# An antibody Fv against a Chloroflexia glutaredoxin

Let us begin with a phenylalanine. It sat in a loop of our target, the only aromatic residue in a site otherwise made of small, aliphatic, polar and charged side chains. The target was a glutaredoxin family protein from a Chloroflexia bacterium, and the binder was an antibody Fv.

Target sequence: MPNMQSKPILYTQADCAESAKVRSWLTDHGIDFTERDASADVEAAQTLAATGTFATPLLVTEKTKVLGFRPEALEVALQLSG

Starting Fv: VH: QVQLVESGGGVVQPGRSLRLSCAASGFTFSKSSMHWVRQAPGKGLEWVAIIAYDGSKKYYADSVKGRFTISRDNSKNTLHLQMNSLRAEDTAIYYCARFGYDEELGEILSAMDVWGQGTTVTVSS VL: QSVLTQPPSVSEAPRQRVTISCSGSSSNIGRNDVNWYQQFPGKAPKLLIYYDDERASGVSDRFSGSKSGTSASLAISGLQSEDEAYYYCAAWDLSLDGRVFGGGTKLTVL

A model of the two together, with the target as the first chain:
């Protein structure tokens, strides 16, 4: 049966060191995610503006939005057991 | 306590300019995006502009584009709205508001959780 | 003209339940979070609901939000005279590159 859960989306910007940290962290934890570059993608920039933060990295799941490189918050948002 | 206080409203003739200010206290101003929202007498709320936490991005309602400029000074915890070429339809109470951010949880509310009391702008001949 | 459509007024008896609708499109409510605000005469707006259905701090559980497709609703149960106010929905609109508010709904408790 198809998996109805949405993939998390990571919003990043060019030359953002914290975006690189979250990307590496997600990859190291085997998380399947979609990356959207707000520096190059107008729709990604608009969506980031809609969140009101304008800051990256922003990880978006169905129920929460986590700003910055915050491993404990990322674990909770992604429902990891630790 | 979190507080926003607007100032700079007044009565002006069409075509003139005003500059509104919003003083912020009780929170980390430099981490919050800020908004201006206005309300004409007897009418509903109309969003005017938003500025990113660091001032790098700005968006405006079509009704004010090219005439109004939003800005911020994070060293003084102030938000501004420069209003040029004022028209009668700009007559309103102008509120500043912040987008909520929970620093402890790293969570964005994506909503205006704190508003100022407003400052009144009247544009009439 | 409001991009988000709300009824201009609703009324209901004390202790009853009322809903306030907010109709939008795929460029706003269909893709973005809905907020709800309460405004008493002469006062600044107050946040009630964010993320479609999350209550802001200090908001009674008599208030609830919901969203289906491109429409949203605010429900108020156990109506009290203190609930008489204007209620506004809001969302970001991707076509306008900005926030949009509904026209506001005046709630009267009869």
């Amino acid at each position: 049966m198809p998996n109805m859960q949405s993939k998390p989306i990571l919003y990043t910007q060019a030359d953002c060191a914290e975006s690189a940290k979250v990307r590496s962290w997600l990859t190291d934890h085997g998380i399947d995610f979609t990356e959207r570059d707000a520096s190059a993608d107008v729709e990604a920039a608009q969506t980031l503006a809609a969140t009101g933060t304008f800051a990256t990295p922003l990880l978006v799941t169905e129920k929460t939005k986590v700003l910055g490189f915050r491993p404990e918050a990322l674990e909770v948002a992604l429902q990891l057991s630790g | 306590q979190v507080q926003l206080v607007e100032s700079g409203g007044g009565v002006v003739q069409p075509g003139r300019s005003l500059r509104l200010s919003c003083a912020a206290s009780g929170f980390t101003f430099s981490k919050s995006s800020m908004h201006w929202v206005r309300q004409a007498p007897g009418k509903g709320l109309e969003w005017v502009a938003i500025i990113a936490y660091d001032g790098s991005k700005k968006y405006y309602a079509d009704s004010v584009k090219g005439r109004f400029t939003i800005s911020r000074d994070n060293s003084k915890n102030t938000l501004h709205l420069q209003m040029n070429s004022l028209r009668a339809e700009d007559t309103a109470i102008y509120y500043c508001a912040r987008f909520g951010y929970d620093e402890e949880l790293g969570e964005i509310l994506s909503a205006m959780d704190v508003w100022g009391q407003g400052t009144t702008v009247t544009v009439s001949s | 003209q409001s991009v988000l459509t709300q009824p201009p007024s609703v009324s209901e008896a004390p202790r009853q339940r009322v809903t306030i609708s907010c109709s939008g499109s795929s460029s706003n409510i269909g893709r973005n979070d809905v907020n709800w605000y309460q405004q008493f005469p002469g006062k600044a707006p107050k946040l009630l609901i964010y993320y479609d259905d999350e209550r802001a701090s200090g908001v009674s559980d008599r208030f609830s939000g919901s969203k289906s497709g491109t429409s949203a609703s605010l429900a108020i149960s156990g109506l009290q005279s203190e609930d008489e106010a204007y209620y506004y929905c809001a969302a970001w609109d991707l076509s306008l590159d900005g926030r949009v508010f509904g026209g506001g709904t005046k709630l009267t408790v009869l």

Every gain, loss and tie you will hear about was a computational estimate, and the structures were computed too, with nothing measured. A script chose the substitutions, and each mutant was built on the current lead and compared with it. Binder residues carry a VH or VL label and are numbered sequentially along each chain, while unlabelled residues belong to the target.

## VH Glu104Asp + VL Asp97Asn

We started from a design that the prediction could not place reliably on the target, so neither VH Glu104 in CDR-H3 nor VL Asp97 in CDR-L3 had known partners. This mutant shortened the first acid and neutralized the second.

It came out about level in the prediction, and the starting design stayed. The binding mode remained uncertain, leaving no contacts to interpret.

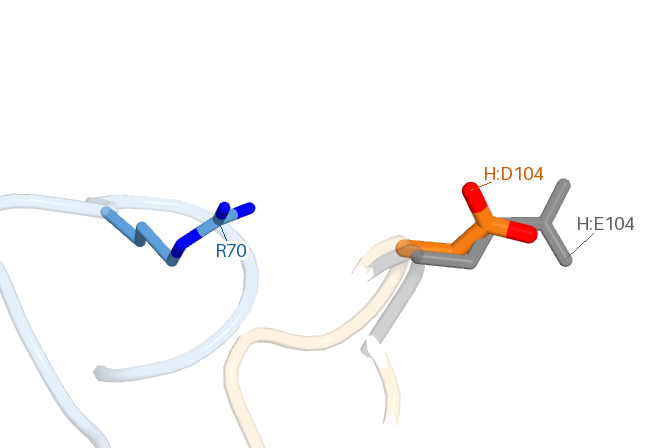
VH Glu104Asp is shown with target Arg70, with the old side chain in gray, the new one in orange and the target's residues in blue. Each close-up shows one of several predicted models, with close polar atoms joined by dashes; the text follows the consensus of the predictions, so the two can differ.

## VH Ser33Ala

Next, VH Ser33 in CDR-H1 gave up its hydroxyl. Its partners, too, were undefined at this stage.

The alanine came out behind in the prediction and was dropped. A lost hydrogen bond was one possibility, but neither complex was placed well enough to show it.

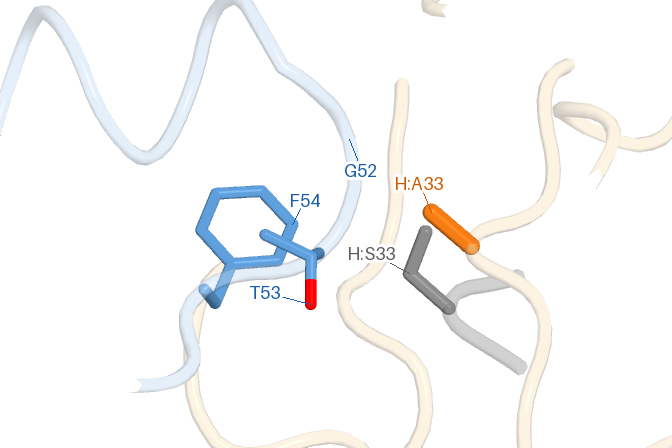
VH Ser33Ala is shown with target Gly52, Thr53 and Phe54.

## VL Asp33Gly

Over in CDR-L1, VL Asp33, likewise without assignable contacts, became glycine.

The prediction put this mutant behind the starting design. Glycine removed a charge and allowed more backbone freedom, and with the placement still unresolved, we could not tell whether either mattered.

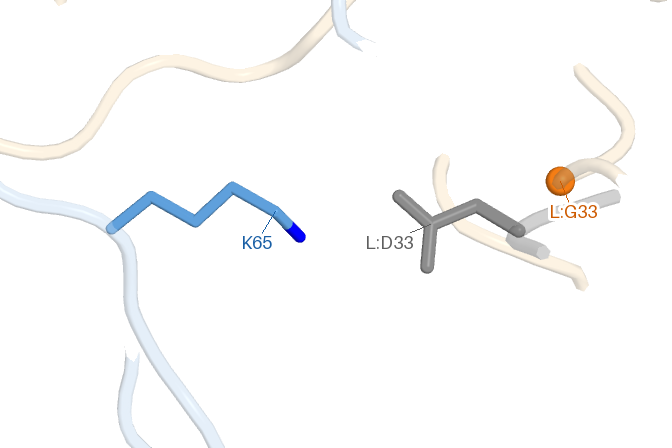
VL Asp33Gly is shown with target Lys65.

## VH Leu105Met

Back in CDR-H3, a branched hydrophobic side chain was exchanged for a longer, unbranched one. The original VH Leu105 had no dependable position against the target.

Methionine came out ahead in the prediction, and this mutant became the current lead. Now we had an interface to read, with VH Met105 resting against Ala73 on a target helix. Its flexibility plausibly let it settle onto that small nonpolar side chain more easily than leucine could.

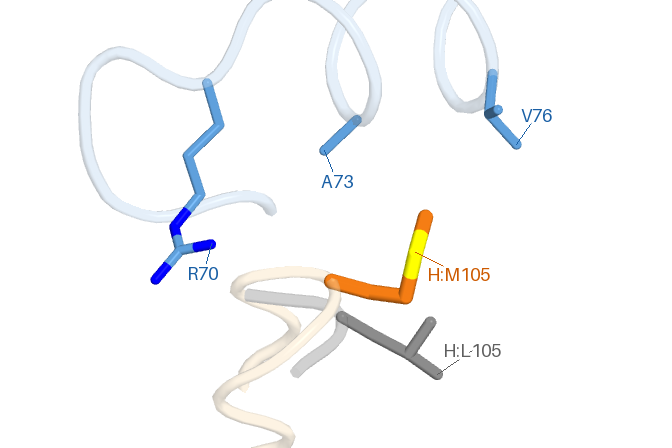
VH Leu105Met is shown with target Arg70, Ala73 and Val76.

## VH Ile108Val + VL Leu94Asp

VH Ile108 in CDR-H3 lay against Thr53 and Leu67, and its backbone was hydrogen-bonded to the backbone of Lys65 in a target strand. VL Leu94 in CDR-L3 only grazed Gln46.

Together, the substitutions came out ahead in the prediction, and both were carried forward. VH Val108 kept Thr53 and the backbone bond but let go of Leu67, while VL Asp94 had no lasting partner. Elsewhere, VH Ser110 gained a hydrogen bond to Lys65 and VL Trp92 met Ala49, although the salt bridge from VL Arg31 to Glu43 disappeared. The Fv may have seated itself a little differently, but neither substitution could claim the credit alone.

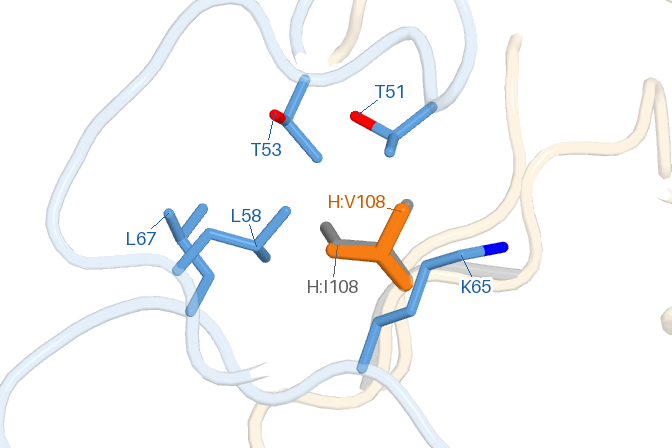
VH Ile108Val is shown with target Thr51, Thr53, Leu58, Lys65 and Leu67.

## VH Glu104Gly + VH Ser110Gly

Here two CDR-H3 residues became glycine. VH Glu104 had a backbone hydrogen bond with Arg70. VH Ser110 leaned on Thr51 and formed hydrogen bonds with that residue's backbone and with Lys65.

In the prediction, the double glycine mutant fell behind. VH Gly104 hardly reached Arg70, VH Gly110 just brushed Thr51, and VL Tyr51 lost its bond to the Lys65 backbone. The missing polar contacts or a looser loop could have been responsible, and the two substitutions could not be separated.

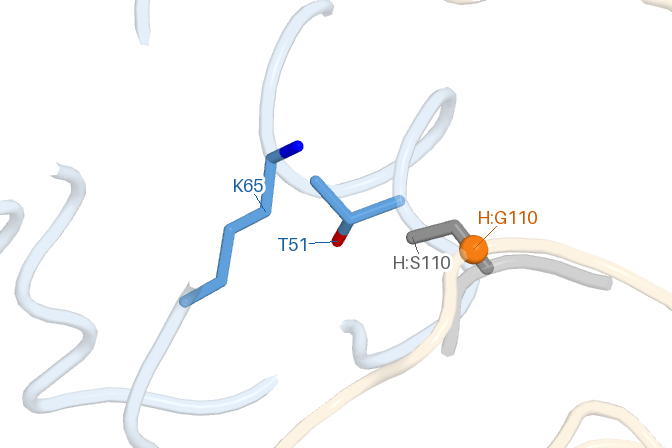
VH Ser110Gly is shown with target Thr51 and Lys65.

## VH Gly106Glu

Now consider the reverse kind of change, giving a glycine a side chain. VH Gly106 in CDR-H3 shared a backbone-to-backbone hydrogen bond with Leu67.

Glutamate came out far behind in the prediction, and the complex no longer had a reliable placement. With the two backbones so close, a long, charged side chain may have been hard to accommodate, or the loop may have needed a conformation that glycine adopts easily.

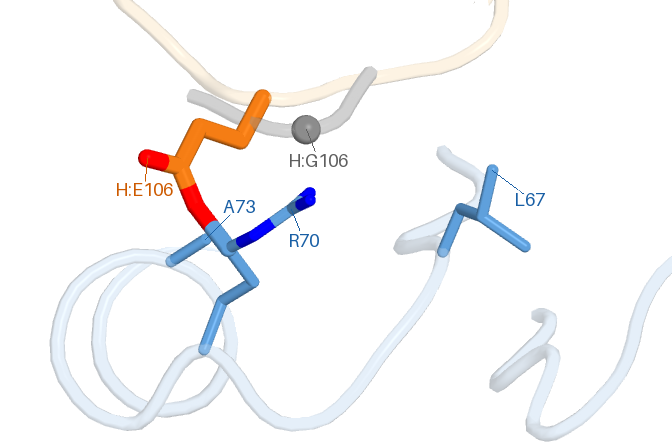
VH Gly106Glu is shown with target Leu67, Arg70 and Ala73.

## VH Ala52Gln + VL Trp92Val

This brought us to our phenylalanine, Phe54, which VH Ala52 in CDR-H2 touched. In CDR-L3, VL Trp92 covered Ala49 and Ala50. The mutant enlarged the small residue and shrank the large one.

The pair landed far behind the current lead in the prediction, again without a trustworthy binding mode. Glutamine might have crowded the target's ring, and valine might have been too short to cover the alanines. Either could have been enough.

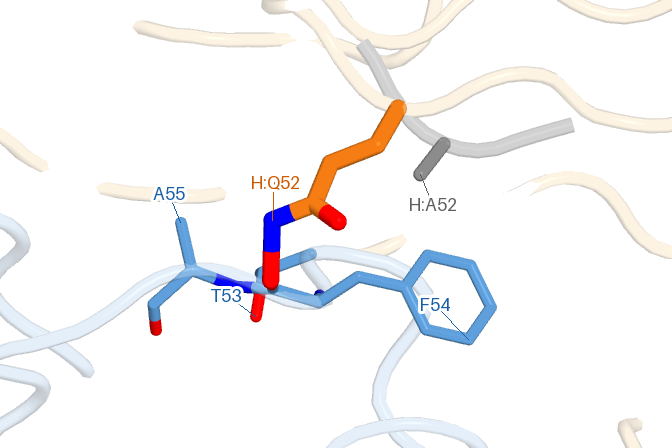
VH Ala52Gln is shown with target Thr53, Phe54 and Ala55.

## VH Phe99Asn

At the base of CDR-H3, VH Phe99 pressed against Thr51 and Gly52 of the target. Its ring was replaced with a small polar amide.

The prediction placed asparagine far ahead, and we had a new current lead. VH Asn99 stayed against Gly52 and added a hydrogen bond to the Thr51 backbone, while VH Ser110 lost its own bond there. VH Ile50 now reached Gly52, VH Val108 reached Thr51, and VL Arg31 recovered its salt bridge with Glu43.

Why might that have helped? A glycine leaves the neighboring backbone accessible, and an amide can bond to it where a phenyl ring cannot. The smaller side chain probably also let the surrounding residues move in.

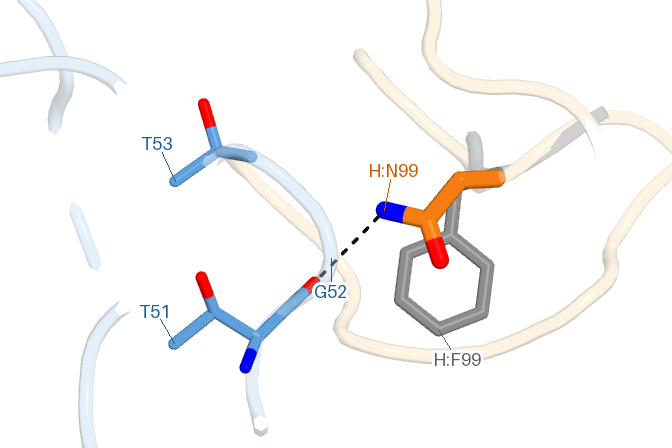
VH Phe99Asn is shown with target Thr51, Gly52 and Thr53.

## VH Tyr53Val + VH Gly106Pro

VH Tyr53 in CDR-H2 rested on Ala55, and VH Gly106 still held its backbone bond to Leu67.

With valine and proline in those places, the design came out far behind in the prediction. VH Val53 had no persistent contact. VH Pro106 kept the backbone bond and even added contact with Arg70 and Ala73, but VH Tyr101 lost its hydrogen bond to Arg70. Proline may have distorted the loop, though losing the aromatic ring at Ala55 could have mattered just as much.

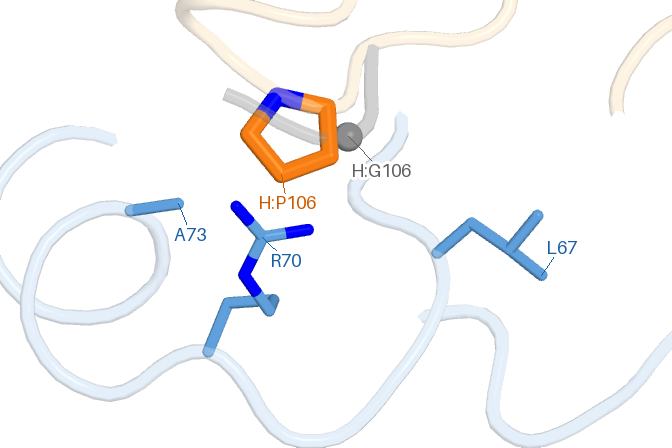
VH Gly106Pro is shown with target Leu67, Arg70 and Ala73.

## VL Arg99Phe

In CDR-L3, VL Arg99 was hydrogen-bonded to the backbone of Ala50, near the end of a target helix.

Phenylalanine trailed the current lead in the prediction. The ring found no regular partner on the target. Helix ends often expose carbonyl oxygens, so the likely cost was losing a long hydrogen-bond donor that could reach one.

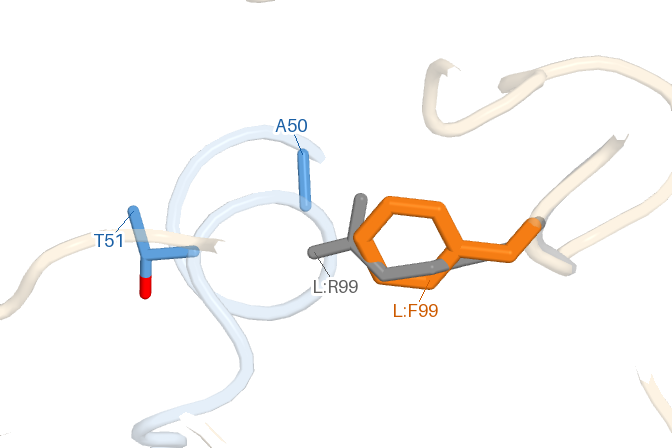
VL Arg99Phe is shown with target Ala50 and Thr51.

## VH Val108Ile + VL Asp94Gly

By now, VH Val108 touched Thr51 and Thr53 while bonding to the Lys65 backbone, and VL Asp94 had settled against Gln46. The mutant restored the original isoleucine and removed the aspartate's side chain.

It came out behind in the prediction, so valine and aspartate stayed. VH Ile108 kept valine's contacts and added Leu67, but VL Gly94 scarcely met Gln46, and VH Ile50 slipped off Gly52. This echoed the earlier comparison at these positions, again without telling us which one mattered.

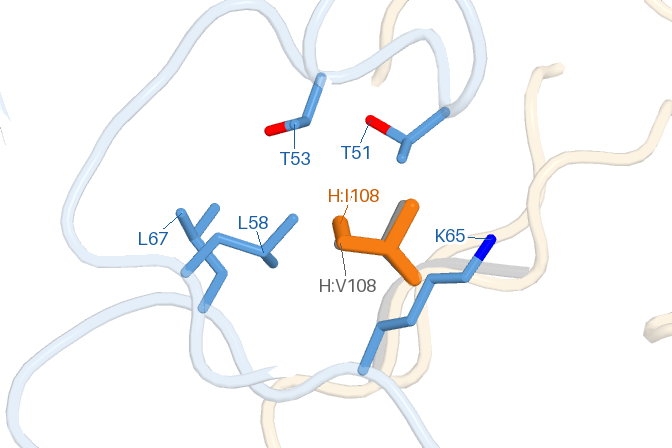
VH Val108Ile is shown with target Thr51, Thr53, Leu58, Lys65 and Leu67.

## VH Ser32Tyr + VH Ser110Gly

VH Ser32 in CDR-H1 had no consistent contact with the target. VH Ser110 lay against Thr51 and was hydrogen-bonded to Lys65.

This combination moved ahead in the prediction and took over as the current lead. VH Tyr32 found no stable partner either, and VH Gly110 only skimmed Ala50 and Thr51. Further away, VH Met105 gained contact with Glu72, and VL Arg31 traded its Glu43 salt bridge for a hydrogen bond to Thr47.

The contacts did not really explain the gain. Remember that VH Ser110Gly had also appeared in a mutant that fell behind, with a different companion substitution and before VH Asn99 was bonding to Thr51. Its effect may have depended on that context.

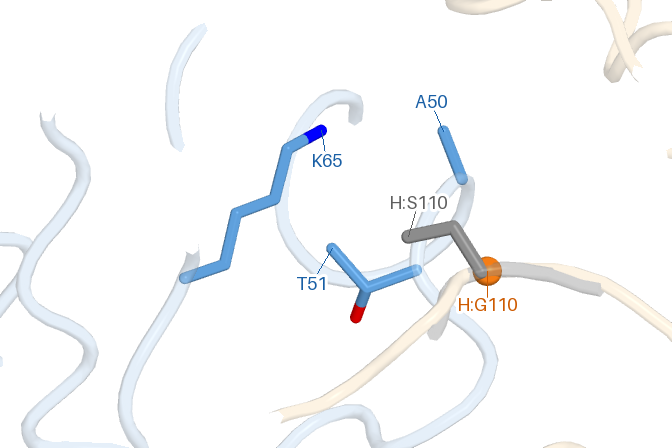
VH Ser110Gly is shown with target Ala50, Thr51 and Lys65.

## VH Ala52Thr + VH Gly106Tyr

Two small residues grew here: VH Ala52, against Phe54, and VH Gly106, bonded through its backbone to Leu67.

Behind the current lead was where the prediction put them. VH Tyr106 kept the bond and leaned on Arg70, and VH Tyr53 gained Thr53. However, VH Thr52 made only glancing contact with Gly52, Thr53 and Phe54. VH Ile50 and VH Tyr59 both lost Phe54, and VH Asn99 lost Gly52. Added bulk at either position may have pried the target loop out of its seat.

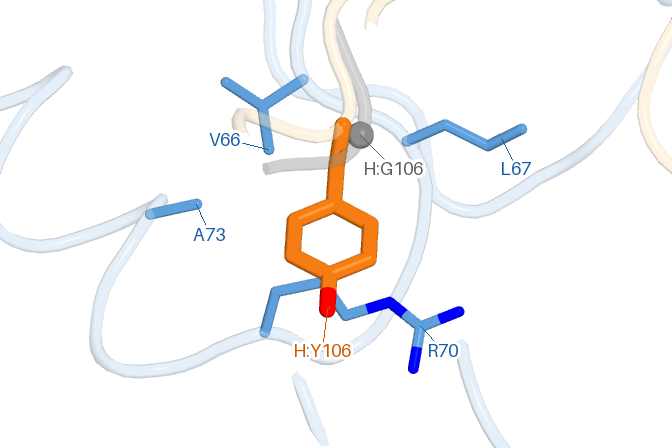
VH Gly106Tyr is shown with target Val66, Leu67, Arg70 and Ala73.

## VH Tyr101Gln

VH Tyr101 in CDR-H3 did two jobs, lying against Leu67 and hydrogen-bonding to Arg70.

Glutamine came out behind in the prediction and was not kept. It made only faint contact with either residue. An amide can form hydrogen bonds, but this spot apparently suited a rigid ring that covered the leucine while holding a polar group out to the arginine.

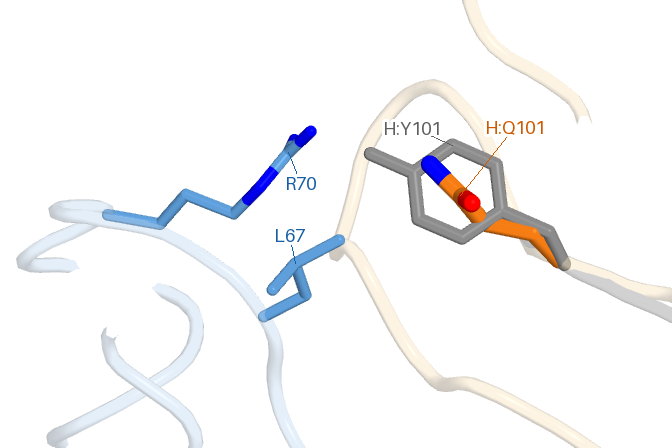
VH Tyr101Gln is shown with target Leu67 and Arg70.

## What this target wanted

The best design overall carried VH Ser32Tyr + VH Phe99Asn + VH Leu105Met + VH Ile108Val + VH Ser110Gly + VL Leu94Asp. It came out far ahead of the start in the prediction, with a confidently modelled interface.

Final Fv: VH: QVQLVESGGGVVQPGRSLRLSCAASGFTFSKYSMHWVRQAPGKGLEWVAIIAYDGSKKYYADSVKGRFTISRDNSKNTLHLQMNSLRAEDTAIYYCARNGYDEEMGEVLGAMDVWGQGTTVTVSS VL: QSVLTQPPSVSEAPRQRVTISCSGSSSNIGRNDVNWYQQFPGKAPKLLIYYDDERASGVSDRFSGSKSGTSASLAISGLQSEDEAYYYCAAWDDSLDGRVFGGGTKLTVL

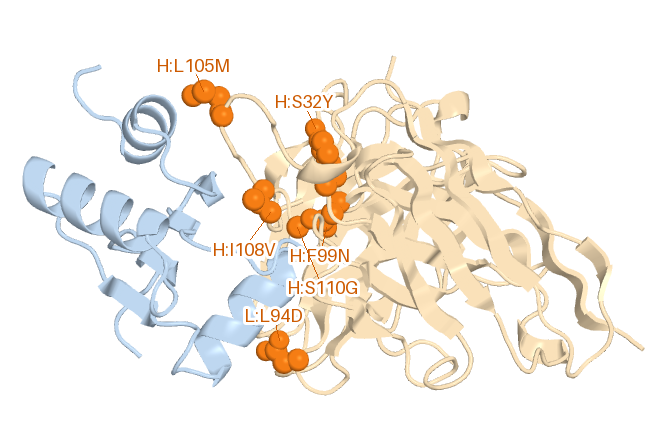
The whole final complex is shown with the target in pale blue, the binder in pale orange and the side chains that differ from the start as orange spheres.

So, back to Phe54. In the final model it was cradled by VH Ile50, VH Ala52, VH Lys57 and VH Tyr59, with VH Tyr53 on neighboring Ala55. The predictions favored keeping that cradle, with alanine at VH position 52, although larger residues there were only tried in pairs. Just before the ring, they favored small polar side chains that could bond to the target's backbone: VH Asn99 at Thr51 and VH Ser33 at Gly52.

Along the target strand, CDR-H3 bonded backbone to backbone, with VH Val108 at Lys65 and VH Gly106 at Leu67. The predictions favored that glycine, an aromatic with a polar tip at VH position 101, and flexible, hydrophobic VH Met105 against Glu72, Ala73 and Val76.

On the light chain, VL Asp33 formed a salt bridge with Lys65, VL Tyr51 lay along Lys63 to Lys65, and VL Trp92 covered Ala49 and Ala50. Arginine was preferred to phenylalanine at VL position 99, although its bond to Ala50 was not evident in the final model.

What the predictions argued against was replacing VH Gly106, stripping the polar groups from VH Ser33 or VL Asp33, and putting a phenyl ring where the target offered backbone to bond with.